The target was a UvrD-like helicase C-terminal domain-containing protein from Pseudomonadota. Its binding site combined a largely hydrophobic surface between helices and a sheet with an exposed strand edge.

Target sequence: MTPHEIGVFVRSEAELERARAVVTQSGCPCKWLDAHVETRHGHLSIGTMHLAKGLEFRAVAVMACDDEVIPSQSRIETVTEDSDLEEVYNTERHLLYVACTRARDHLMVSGVEPASEFLDDLEPVR

The starting design was an 84-residue minibinder: QKISLKNLSPEKILSLFKEVIGKKPKVQEVEIEEDLDSEENENIFLAGALRLLLSLVEEGSSSSSGKQMTRFKSKGVTNIMISN

Predicted structure:
Amino acid sequence: MTPHEIGVFVRSEAELERARAVVTQSGCPCKWLDAHVETRHGHLSIGTMHLAKGLEFRAVAVMACDDEVIPSQSRIETVTEDSDLEEVYNTERHLLYVACTRARDHLMVSGVEPASEFLDDLEPVR
Amino acid sequence: QKISLKNLSPEKILSLFKEVIGKKPKVQEVEIEEDLDSEENENIFLAGALRLLLSLVEEGSSSSSGKQMTRFKSKGVTNIMISN
Repeated sequence: MTPHEIGVFVRSEAELERARAVVTQSGCPCKWLDAHVETRHGHLSIGTMHLAKGLEFRAVAVMACDDEVIPSQSRIETVTEDSDLEEVYNTERHLLYVACTRARDHLMVSGVEPASEFLDDLEPVR
Repeated sequence: QKISLKNLSPEKILSLFKEVIGKKPKVQEVEIEEDLDSEENENIFLAGALRLLLSLVEEGSSSSSGKQMTRFKSKGVTNIMISN
């Protein structure tokens, strides 16, 4: 029983319920990560991407990577200049990168269509 | 390659995913014939994928032949699996 070797991450608190529903359907015990960022033996960890730094898992599932979820639509909508927009995109890509690199062995990334354009960054180059 | 997921359960989905991953091409794309555009079906599909992830960890599986990437595509959900 190794659910504690798995971390599940979403972009924001608004997507946590979506991840919980999937974890519930899978039958795994889970623990919410909070400011203390502590794992629990026998429990899969669920949290937002901001909490992923400093943790390490054998496997990571990054979920709810929808077009309107990442990059964060609310941050995009507050931008008034093109240079600020590029910075938002770069920061959002970095959050995804940090979450994905917490995985030592296996990574899963999913999105409900239309999925985030960031998922195209995972495609192999020919 | 196309896969039908009629009468979905996480266990059936896990079995199909294991079969697909077991073929071990370095990069593959798998088309899911069903439209996974209902919340219930999306959750069941992803629960199966999460069970696959757990199974890979519990078996101690690491790819010794290098990285493997599998993309599962449907009209409702995209799911990408990457293993070292």

The binder laid helix 2 across that surface and paired strand 3 with the edge. All structures and binding effects described here were predicted, not measured.

## Variant 1

The binder substitutions were S to T at position 9, a loop site without steady target contact, and E to I at position 42, where helix 2 met target V112. Together they were predicted to strengthen binding, giving a new lead. I42 still touched V112, plausibly suiting that nonpolar neighbour better than glutamate had, although neither substitution was tested alone.

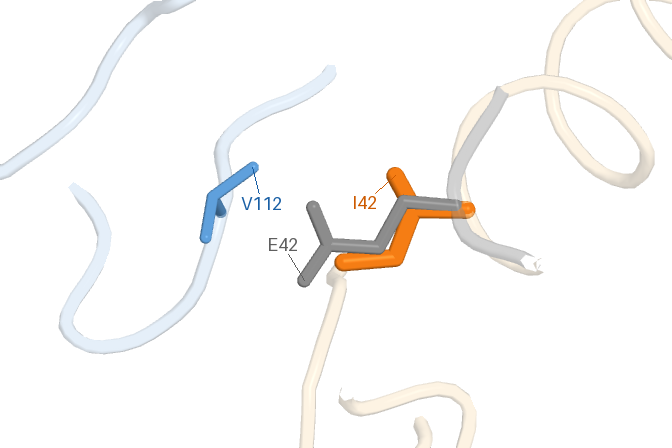
E to I at position 42 beside target V112, with the old side chain gray, the new orange and the target blue. In every panel, a dashed line is a polar contact in that particular model; the description keeps to bonds found in a majority of the models.

## Variant 2

In helix 2, L to Y at position 46 and L to S at position 53 replaced leucines touching target V22 and M108, and A59, A61 and M108, respectively. Modelled binding was severely impaired. Y46 hydrogen-bonded to the target's G111 backbone but left M108, while S53 only grazed the surface. Lost hydrophobic packing was the likely cost.

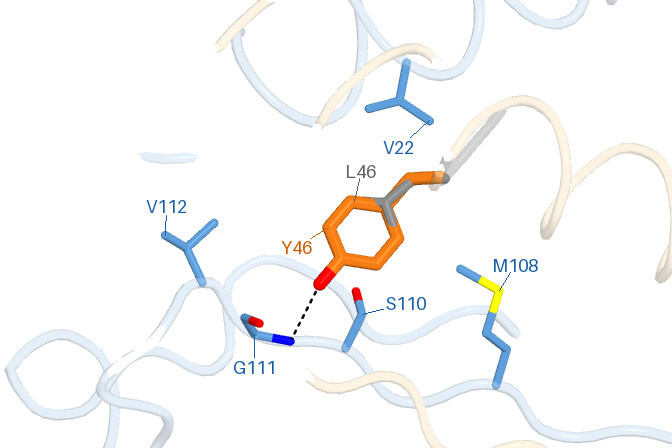
L to Y at position 46, with target V22, M108, S110 and G111.

## Variant 3

L to I at position 54 altered a helix residue nestled against target M1, T2, P3 and I6, while V to N at position 77 altered a marginal strand contact. Here predicted binding fell sharply. I54 touched only target I6 and C28, suggesting that its branching fitted poorly, though the still peripheral N77 may have contributed.

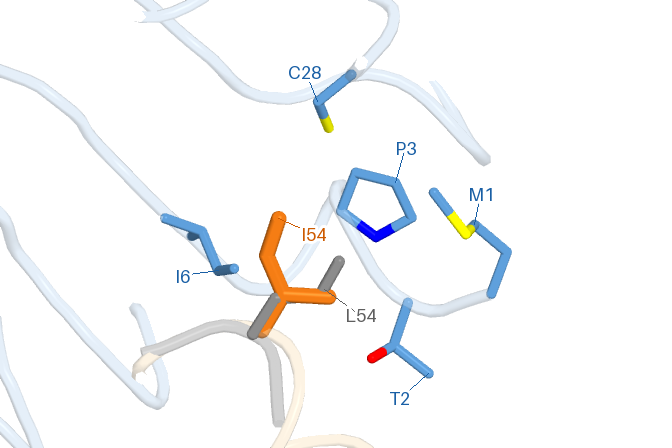
L to I at position 54, with target M1, T2, P3, I6 and C28.

## Variant 4

A to L at position 47 and A to N at position 49 enlarged helix residues facing target Q25 and S26, and M108, respectively. Predicted affinity went down. L47 additionally reached target V22, but neighbouring contacts shifted. Crowding, or a polar amide against methionine, may have been responsible.

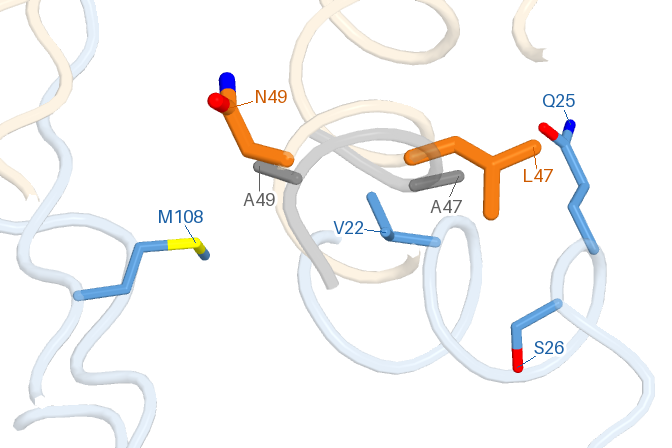
A to L at position 47 and A to N at position 49, with target V22, Q25, S26 and M108.

## Variant 5

Strand 3 received T to Y at position 78 and I to M at position 82. The original backbones paired with target G111 and L107, and T78 also hydrogen-bonded to target E113. Relative to the current lead, the computed interaction was weaker. Pairing survived, but new contacts with target L119 and L122 apparently did not repay the altered shapes or the lost E113 bond.

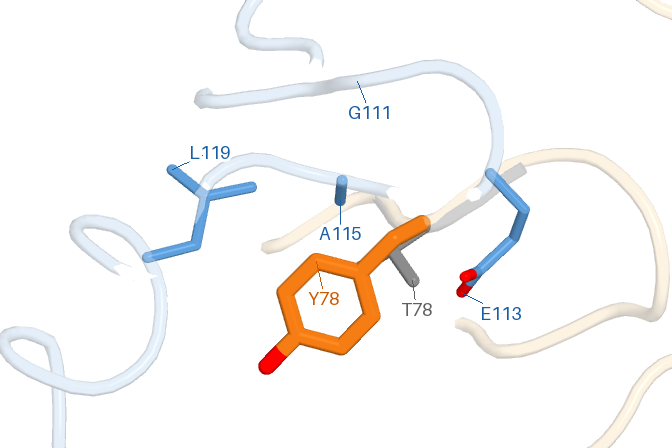
T to Y at position 78, with target G111, E113 and L119.

## Variant 6

N to I at position 79 and M to F at position 81 changed strand residues lying against target M108, the first also touching S110. Binding was expected to stay about the same. Both replacements retained M108, while I79 lost S110, so extra hydrophobicity seemed to offer little here.

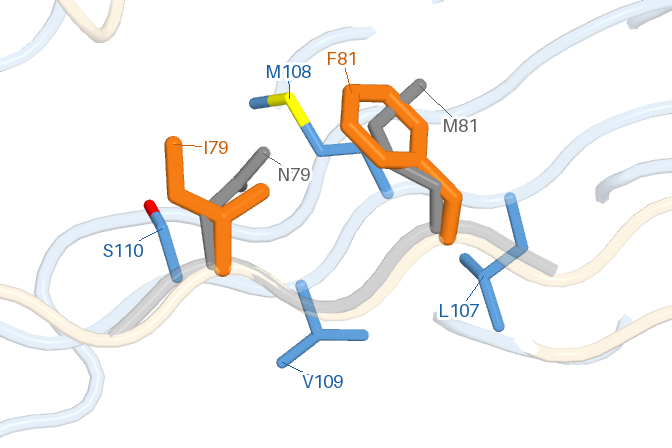
N to I at position 79 and M to F at position 81, with target M108 and S110.

## Variant 7

R to L at position 51 replaced a helix residue hydrogen-bonded to the target's S26 backbone, and V to F at position 77 enlarged the marginal valine. In the prediction, binding persisted essentially unchanged. L51 lost the bond, while F77 settled against target S110, G111 and V112, possibly compensating.

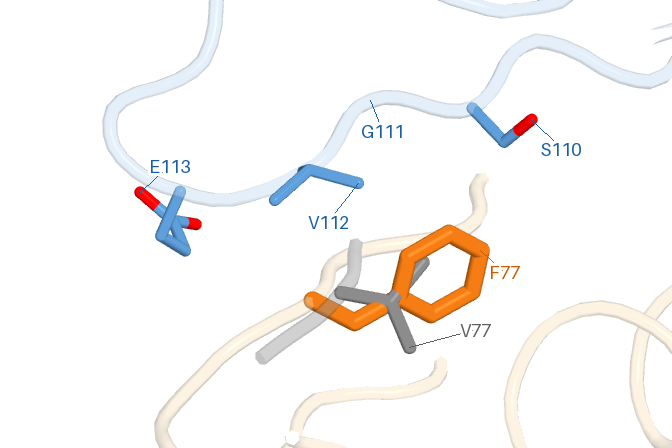
V to F at position 77, with target S110, G111 and V112.

## Variant 8

L to Q at position 14, in helix 1, and K to R at position 67, in a loop, changed residues with no lasting target contact. Modelled binding improved, and this became the current lead. Q14 stayed clear of the target, whereas R67 hydrogen-bonded to its L122 backbone. Arginine's longer reach offered a plausible, though unisolated, explanation.

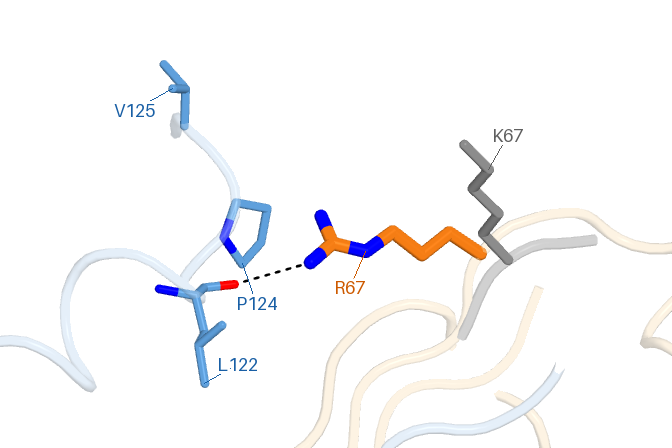
K to R at position 67, with target L122, P124 and V125.

## Variant 9

I to N at position 44 and E to Y at position 58 changed helix residues that brushed target Q25, and M1 and T2, respectively. Here the pair lowered predicted binding. N44 hydrogen-bonded to Q25 and Y58 rested on M1, but binder R71 lost its salt bridge to target E123. These contacts did not clearly explain the decline.

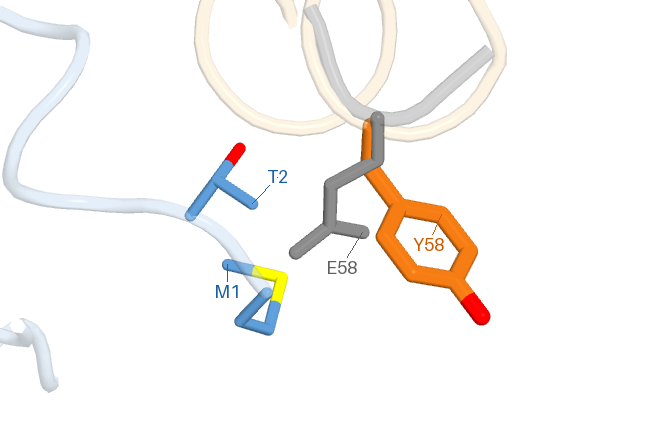
E to Y at position 58, with target M1 and T2.

## Variant 10

I to M at position 42 changed the partner of target V112, and S to A at position 61 changed a loop residue skimming target R58 and H106. Predicted affinity stayed about level. M42 kept its partner, suggesting that either nonpolar side chain sufficed, and A61 made a backbone hydrogen bond to H106 without evident benefit.

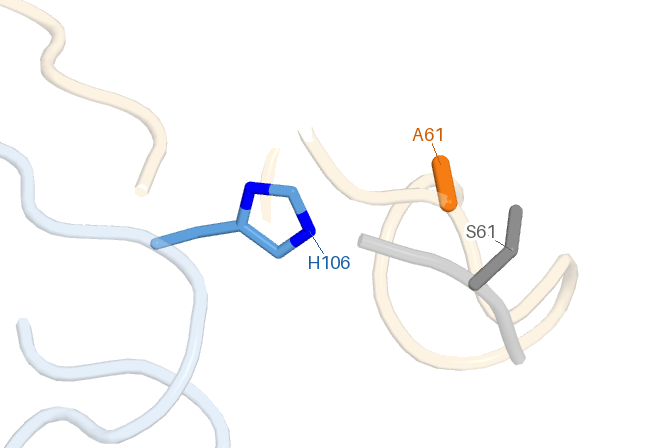
S to A at position 61, with target H106.

## Variant 11

S to N at position 61, the same lightly engaged loop site, accompanied R to E at position 71, where strand 2 formed the salt bridge with target E123. Against the current lead, the modelled interaction was neither clearly stronger nor weaker. N61 made no stable contact, and E71 put like charges together. Solvent may have screened the repulsion.

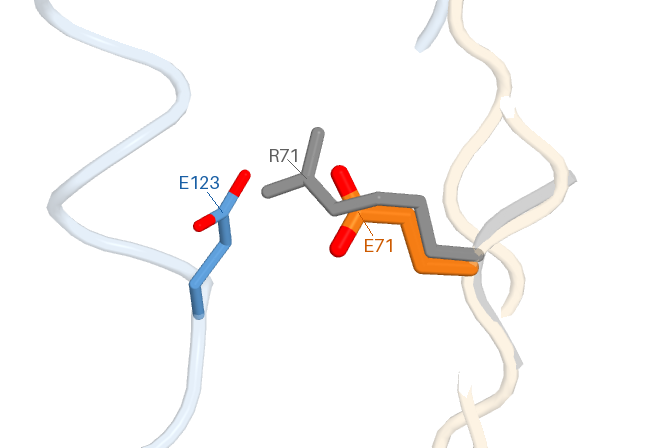
R to E at position 71, with target E123.

## Variant 12

P to I at position 10 changed a helix 1 residue grazing target Q25, and I to G at position 80 changed a strand residue paired with target V109. Binding was expected to weaken. I10 leaned on Q25 and G80 kept the backbone bond, but glycine's flexibility may have loosened the strand.

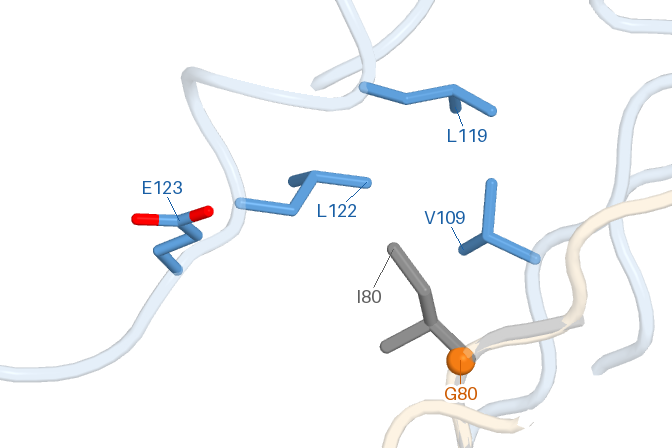
I to G at position 80, with target V109, L119 and L122.

## Variant 13

P to G at position 25, a loop site off the interface, came with I to T at position 44, which had only brushed target Q25. Binding was predicted to strengthen, and both were carried forward. G25 remained unengaged, while T44 hydrogen-bonded to Q25. Asparagine had also done so in a poorer variant, so the bond alone could not explain both outcomes.

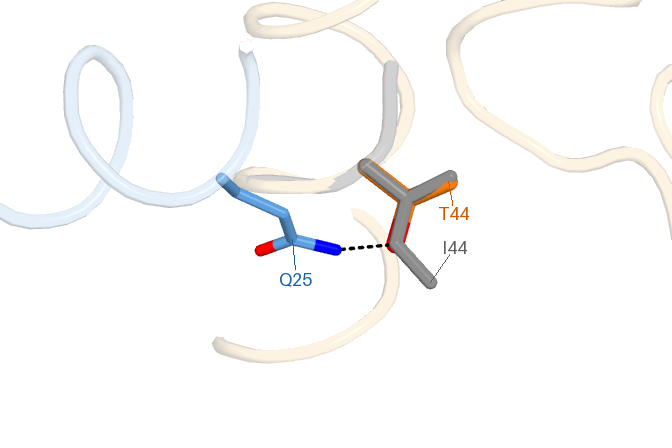
I to T at position 44, with target Q25.

## Variant 14

R to Q at position 51 replaced the partner of target S26, and K to R at position 75 changed a loop residue just reaching target E113. Computed binding was greatly impaired. Q51 preserved the hydrogen bond and R75 remained peripheral, leaving so large a loss unexplained.

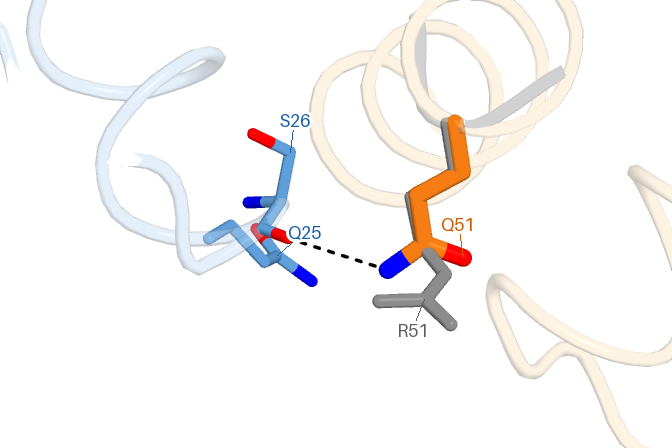
R to Q at position 51, with target Q25 and S26.

## Variant 15

R to S at position 51 shortened the same partner of target S26, alongside V to I at position 77, loosely beside target G111 through E113. Here predicted binding dropped. I77 remained marginal, S51 lost the hydrogen bond, and binder L50 also left S26. A looser hold there may have contributed.

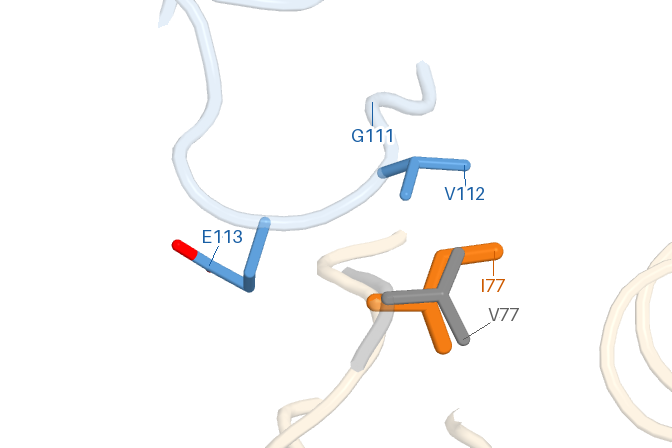
V to I at position 77, with target G111, V112 and E113.

## Variant 16

V to I at position 57 enlarged a helix residue set against target E5, I6 and R58, while V to R at position 77 added charge at the rim. Predicted affinity went down steeply. R77 hardly engaged, and I57 gained target A59, but binder L53 lost target A61 and M108. The added bulk may have displaced neighbouring packing.

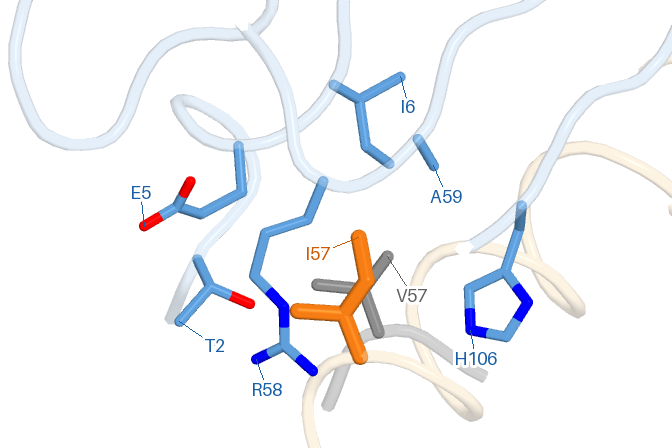
V to I at position 57, with target E5, I6, R58 and A59.

## Variant 17

R to H at position 51 again changed the partner of target S26, and K to M at position 73 changed a strand 2 residue grazing target E113. Relative to the current lead, the modelled interaction was much weaker. H51 kept the hydrogen bond, and M73 had no steady contact. Binder L50 and M81 lost target S26 and M108, respectively, perhaps reflecting a shifted fit.

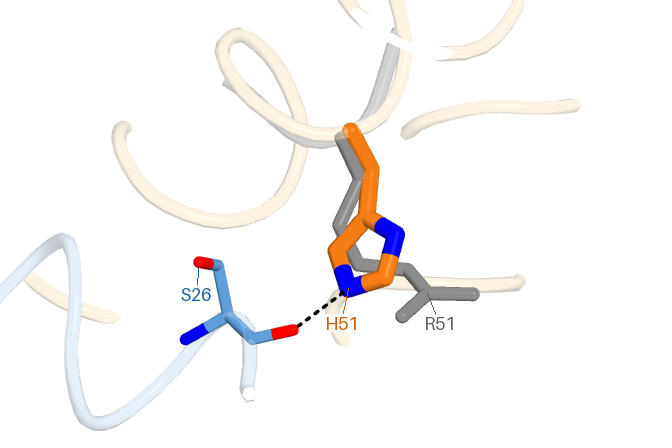
R to H at position 51, with target S26.

## The resulting design

Variant 13 was best overall, with predicted binding far better than at the start. It carried T9, Q14, G25, I42, T44 and R67.

Final sequence: QKISLKNLTPEKIQSLFKEVIGKKGKVQEVEIEEDLDSEENINTFLAGALRLLLSLVEEGSSSSSGRQMTRFKSKGVTNIMISN

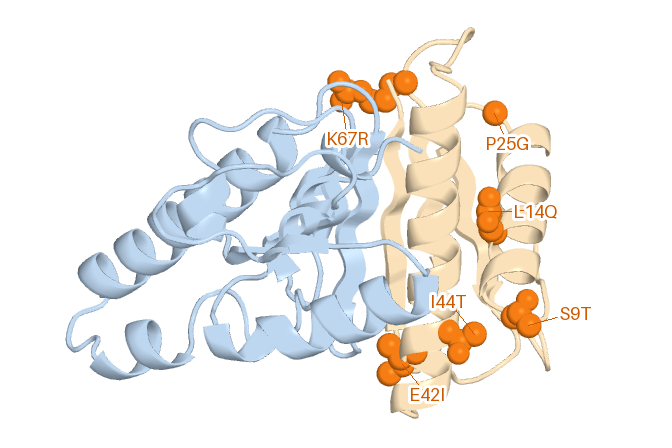
The final complex, with the target pale blue, the binder pale orange and side chains differing from the start as orange spheres.

## What the target wanted

The predictions favored a closely fitted hydrophobic helix. Binder L46, L50, L53, L54 and V57 covered the surface around target I6, V22, V23, A59 and M108, with small alanines at positions 47 and 49. Alongside, binder T78, I80 and I82, all branched residues suited to strands, paired their backbones with target G111, V109 and L107.

At the rim, the favored designs had a nonpolar residue at binder position 42, threonine at 44 and arginine at 67. Arginine was also the safest choice at 51, where only leucine, accompanied by F77, held level. Positions 61, 71, 79 and 81 tolerated the changes tried.

Because substitutions came in pairs, individual preferences remained inferences. Overall, the predictions argued against reshaping or enlarging the helix's core side chains, making them polar, or putting glycine in the pairing strand.